Student: The binder covers a surface of helices, strands and loops on a GCN5 family acetyltransferase from Youngiibacter.

Target: MKAMYTKNLMLREWTFNDAEALFDYARGPEIGPNAGWAPHRDLEESRRVIEMFRASEDEIYAMVLRETGKVVGSIGLHDRAPEGMQSAVRAKEIGYVLTRDMWGKGLVPEACARLIIHAFGDGLADEVWCGHYSFNGRSRSVVVKTGFRYVGTVRKTLDRLDGSEVDLLAYRMTRDDFEELRAVLAERAGIGL

Starting minibinder, 63 residues: MELDNRINFLEFPKGYTREEVERIVKEIIEENRKKGKKFNALIYEVDGSLSVAFYPKDYRPFF

What kind of evidence do we have?

Tutor: Every structure and outcome here is computed, with no measured affinity behind it. Each candidate is built from the running best and compared with it.

Student: Does changing the binder's isoleucine 7 to aspartate help or hurt?

Tutor: It hurts predicted binding badly. Ile7, in a loop, rests against the target's Met52, and the candidate has no reliable docked position. A charge probably suits that greasy contact poorly.

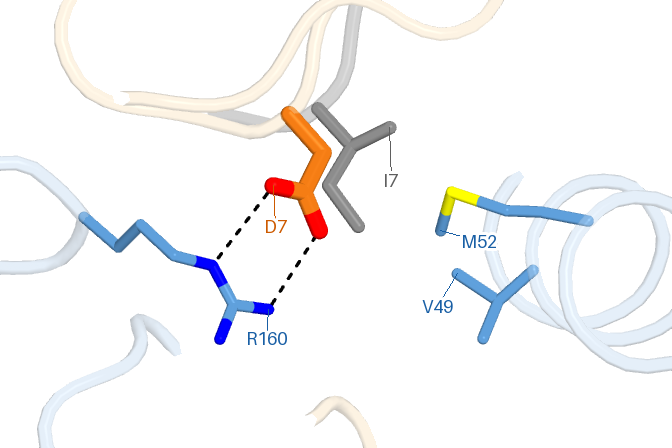
Isoleucine 7 to aspartate, with the old side chain gray, the new one orange, and target Val49, Met52 and Arg160 blue. Only one of the repeated predictions is pictured each time, with dashes for its possible hydrogen bonds; the description keeps to bonds found in a majority of the models.

Student: Is affinity likely to rise or fall with isoleucine 7 to valine, glutamate 11 to arginine, alanine 53 to threonine and proline 61 to leucine?

Tutor: It is predicted to fall, and the placement becomes uncertain. Binder Glu11 forms a salt bridge with target Arg48, which arginine would probably repel, but the substitutions cannot be judged separately.

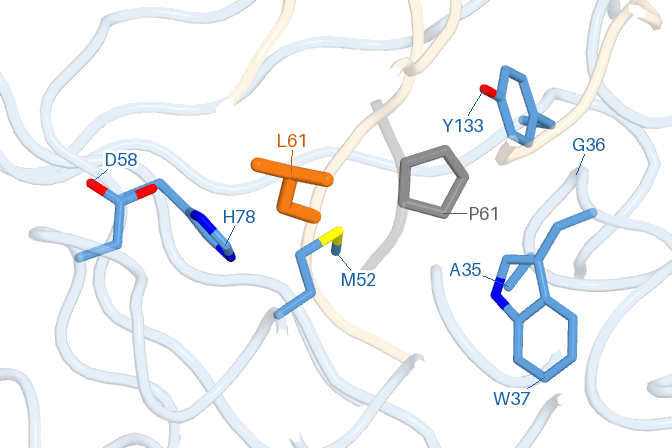
Proline 61 to leucine, overlaid on the earlier pose, near target Trp37, Met52 and His78.

Student: What do alanine 53 to isoleucine, tyrosine 59 to arginine, arginine 60 to proline and proline 61 to phenylalanine do?

Tutor: They lower predicted affinity sharply, leaving no dependable pose. Isoleucine may crowd target Met52, and proline cannot keep binder Arg60's salt bridge to target Glu93. The cause is unresolved.

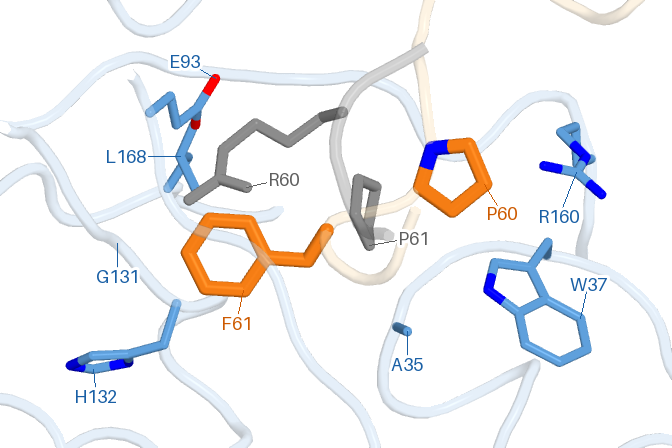
Arginine 60 to proline and proline 61 to phenylalanine, near target Trp37, Glu93 and Gly131.

Student: How would you rate arginine 6 to glutamine, isoleucine 7 to valine, phenylalanine 9 to threonine and phenylalanine 63 to leucine?

Tutor: Strongly negative, by prediction, with no settled pose. Together they remove a charge facing target Glu45 and shrink three hydrophobic side chains, including binder Phe9, which lies against target Arg48 and Val49.

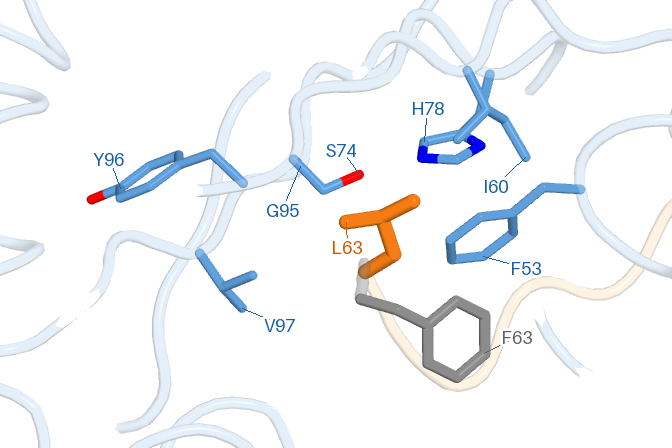
Phenylalanine 63 to leucine, near target Phe53, Ser74 and Val97.

Student: Would you keep or drop isoleucine 7 to glycine?

Tutor: Drop it; modelled binding suffers greatly and the docking is unreliable. Glycine adds no charge, so losing the packing against target Met52, or loosening the loop, may be damaging enough.

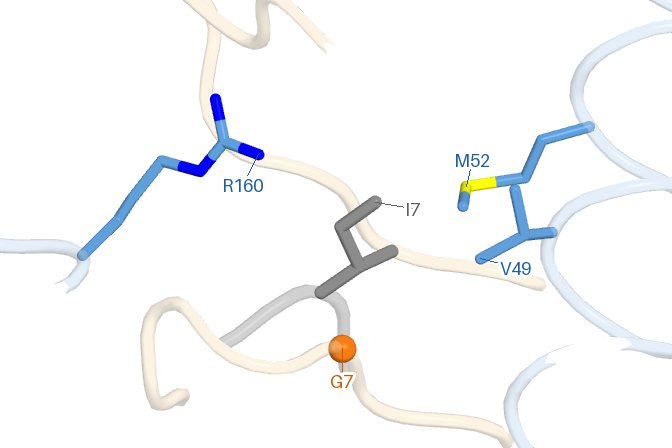
Isoleucine 7 to glycine, near target Val49, Met52 and Arg160.

Student: Explain what arginine 6 to alanine does.

Tutor: It severely impairs predicted binding, and no convincing pose remains. The binder's Arg6 pairs with target Glu45, hydrogen bonds to target Pro39's backbone and lies along target Arg41. Those contacts apparently outweigh the nearby like charge.

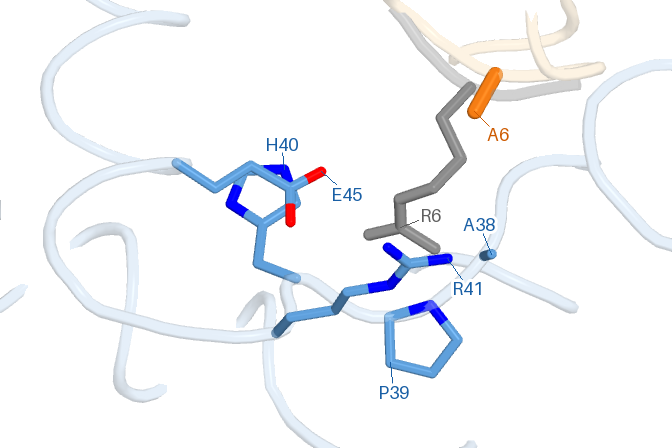
Arginine 6 to alanine, overlaid on the earlier pose, near target Pro39, Arg41 and Glu45.

Student: Do isoleucine 7 to glutamate, leucine 42 to alanine, lysine 57 to arginine and phenylalanine 62 to valine help or hurt?

Tutor: They hurt predicted binding heavily, with no trustworthy placement. Binder position 7 again takes a charge, while smaller residues replace Leu42, against target Met52 and Ala55, and Phe62, against target Ile60, His78 and Gly95. Any could contribute.

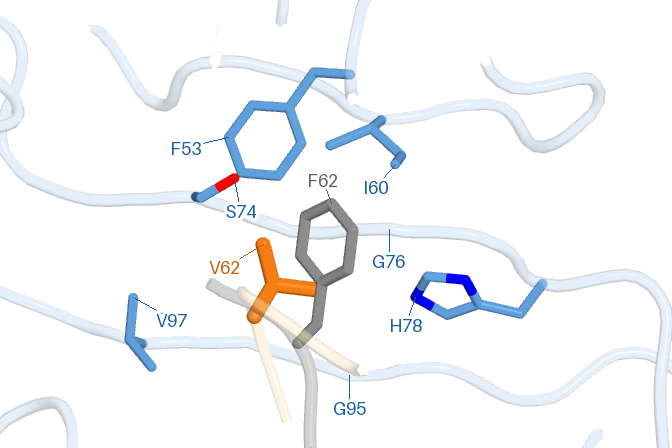
Phenylalanine 62 to valine, near target Ile60, His78 and Gly95.

Student: Is proline 61 to methionine likely to gain or lose affinity?

Tutor: The prediction is a gain, making this the running best. Binder Pro61 has no consistent contact, whereas the flexible, nonpolar methionine reaches target Met52. Its loop neighbors may contribute too: Tyr59 gains a hydrogen bond to target Ala38, and Phe63 one to target Tyr25.

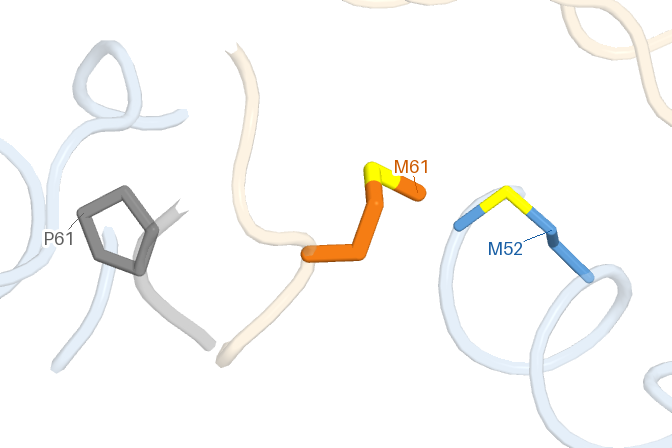
Proline 61 to methionine beside target Met52, with the old binder overlaid on the new pose.

Student: What does phenylalanine 63 to alanine do to affinity?

Tutor: It lowers predicted affinity. The binder's terminal ring packs against target Trp37, Val49, Met52 and Phe53. Alanine keeps only Trp37, and the backbone hydrogen bonds to target Tyr25 and Ser74 disappear. In this loop arrangement, little seems to compensate.

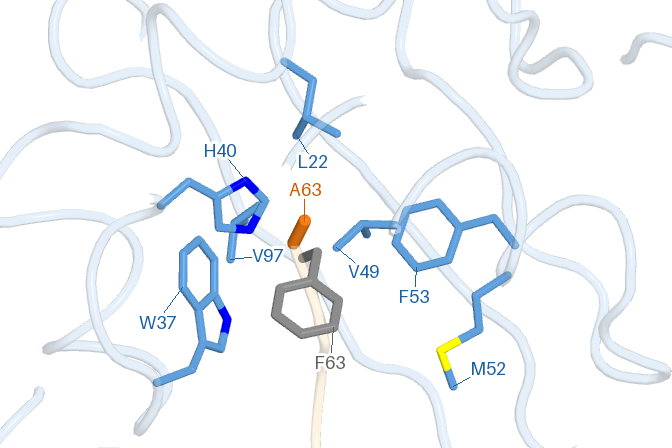
Phenylalanine 63 to alanine, near target Trp37, Val49, Met52 and Phe53.

Student: How would you rate arginine 60 to lysine?

Tutor: Negative, the prediction says. Lysine keeps the salt bridge to target Glu93 but loses hydrogen bonds to target Arg80 and Gly131, and packing against target Tyr133 and Leu168. Charge alone apparently cannot replace those contacts.

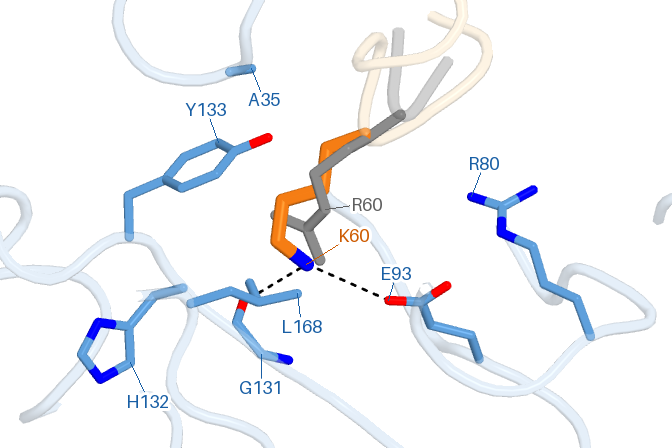
Arginine 60 to lysine, near target Glu93, Gly131 and Tyr133.

Student: Keep or drop tyrosine 59 to arginine?

Tutor: Drop it; computed binding suffers greatly. Binder Tyr59 lies against target Trp37 and Arg160 and hydrogen bonds to target Ala38's backbone. Arginine finds no stable partner, and binder residues 60 and 63 also lose contacts, suggesting a disturbed loop.

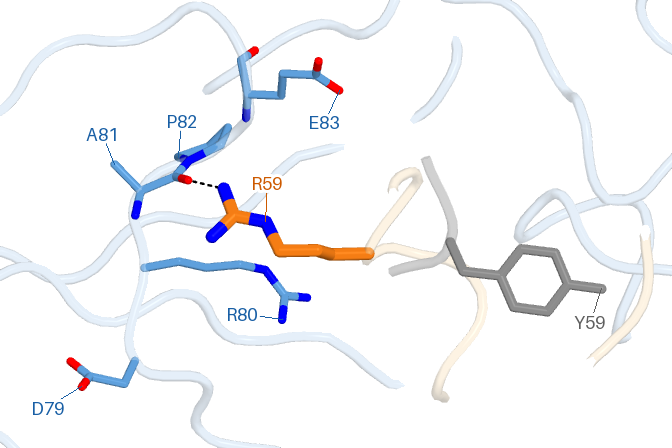
Tyrosine 59 to arginine, with the old binder overlaid on the new pose, near target Arg80 and Glu83.

Student: Explain the effect of isoleucine 7 to glutamine, phenylalanine 9 to tyrosine, tyrosine 44 to arginine and phenylalanine 63 to asparagine.

Tutor: They greatly impair predicted binding, leaving the pose undetermined. Three hydrophobic contacts become more polar, and binder Tyr44, a strand residue hydrogen bonded to target Glu51, is replaced. No single substitution can be blamed.

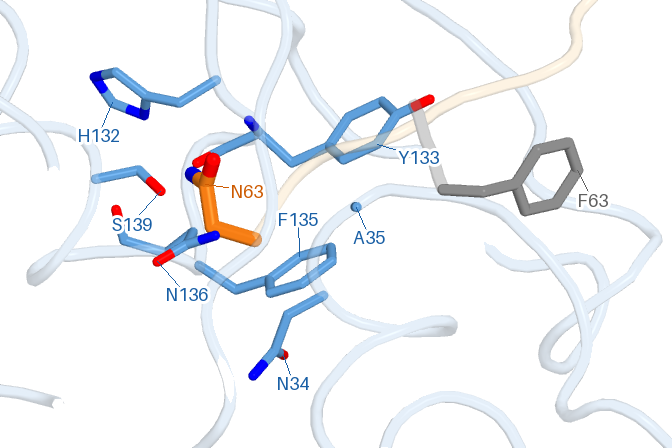
Phenylalanine 63 to asparagine, overlaid on the earlier pose, near target Ala35, His132 and Tyr133.

Student: Do glutamate 11 to aspartate, valine 25 to alanine, arginine 60 to proline and phenylalanine 63 to alanine help or hurt?

Tutor: They help predicted binding, and all four enter the running best. Binder Asp11 keeps the salt bridge to target Arg48, while helix position 25 makes no steady contact either way. Pro60 only grazes the target, but Ala63 now meets target Gly95 and Tyr96 and hydrogen bonds to target Trp37. Since that alanine is unfavorable alone, a rearranged loop may accommodate it, though the credit belongs to the combination.

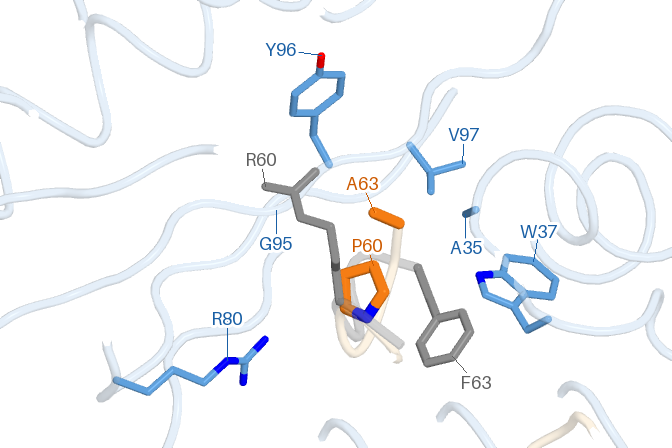
Phenylalanine 63 to alanine and arginine 60 to proline, with the old binder overlaid on the new pose, near target Trp37, Arg80 and Tyr96.

Student: Should affinity rise or fall with phenylalanine 9 to leucine, lysine 37 to glutamate, tyrosine 59 to glycine and alanine 63 to tyrosine?

Tutor: It is expected to fall steeply, with no credible pose. The binder loses rings facing target Met52 and Trp37, puts an acid near target Asp159 and enlarges its terminal residue. These effects are inseparable here.

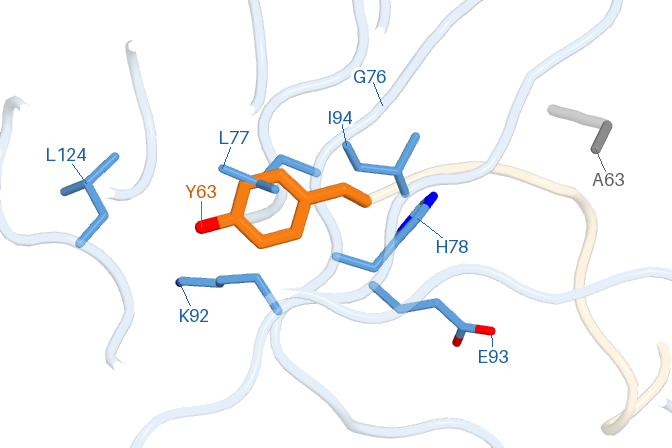
Alanine 63 to tyrosine, overlaid on the earlier pose, near target His78, Glu93 and Ile94.

Student: What do isoleucine 7 to proline, valine 46 to serine, tyrosine 59 to arginine and alanine 63 to phenylalanine do?

Tutor: They lower predicted affinity. Binder Pro7 keeps target Met52 but loses target Val49, and Ser46 hardly reaches target Glu51. Arg59 pairs with target Glu93 but sits near the positive target Arg80. Phe63 regains packing against target Phe53, yet the combination still falls short.

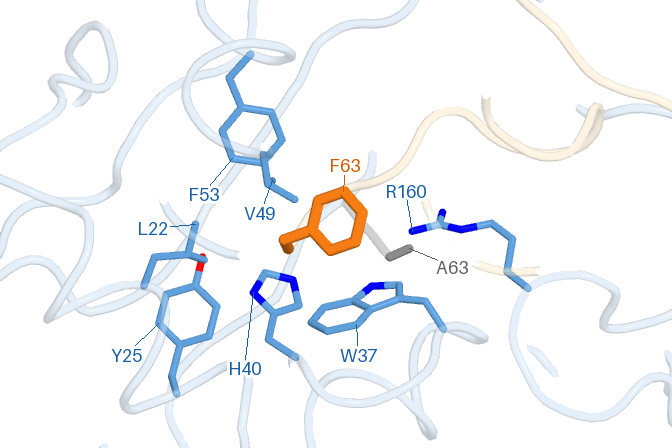
Alanine 63 to phenylalanine, with the old binder overlaid on the new pose, near target Tyr25, Trp37 and Phe53.

Student: How would you rate tyrosine 59 to valine?

Tutor: Positive, by prediction, so it joins the running best. Valine rests against target Gly36 instead of Trp37. Binder Met61 leaves target Met52 and His78 for Gly95 and Tyr96, and its backbone hydrogen bonds to target Trp37. The compact side chain may let the loop settle better.

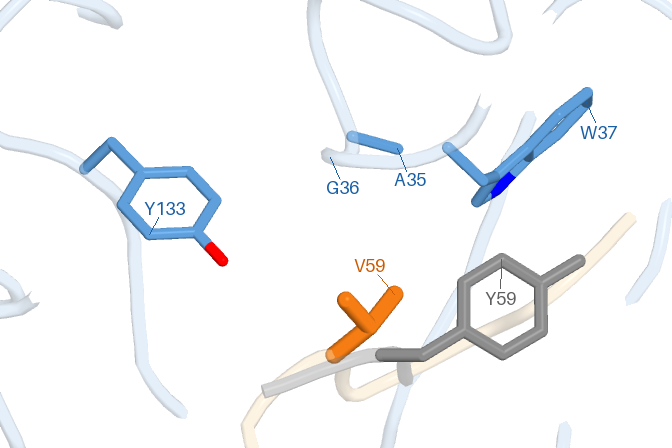
Tyrosine 59 to valine, near target Gly36, Trp37 and Tyr133.

Student: Which design is best overall?

Tutor: That last candidate, with far better predicted binding than the start and a confidently modelled interface. It carries Asp11, Ala25, Val59, Pro60, Met61 and Ala63.

Final sequence: MELDNRINFLDFPKGYTREEVERIAKEIIEENRKKGKKFNALIYEVDGSLSVAFYPKDVPMFA

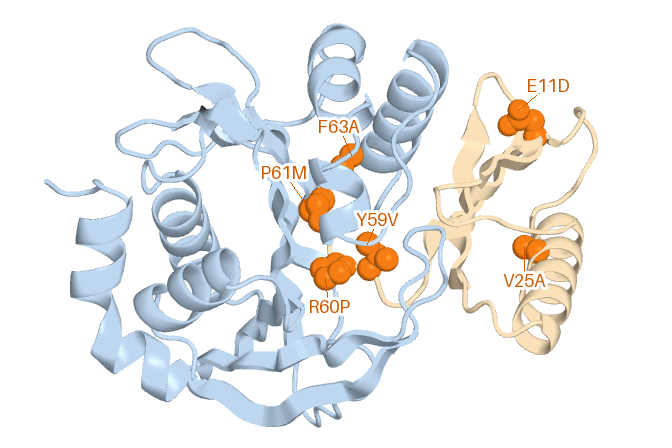
The final complex, with the target pale blue, the binder pale orange and the substituted side chains as orange spheres.

Student: So what does this target want from a binder?

Tutor: The predictions favor hydrophobic cover over the target helix bearing Val49 and Met52, supplied by binder Ile7, Phe9 and Leu42. Around it, binder Arg6 pairs with target Glu45, an acid at binder position 11 with target Arg48, and binder Tyr44 with target Glu51. Single substitutions support Arg6 and Ile7; the others rest on contacts and combined changes.

In the binder's terminal loop, the predictions favor compact, nonpolar Val59 and flexible Met61, which reaches target strand residues Ser74, Ile75 and Gly95 through Val97. Pro60 and Ala63 supply backbone hydrogen bonds, but are favored only in combination. The predictions argue against an acid or glycine at binder position 7, alanine at 6, lysine at 60, arginine at 59, and shrinking residue 63 on its own.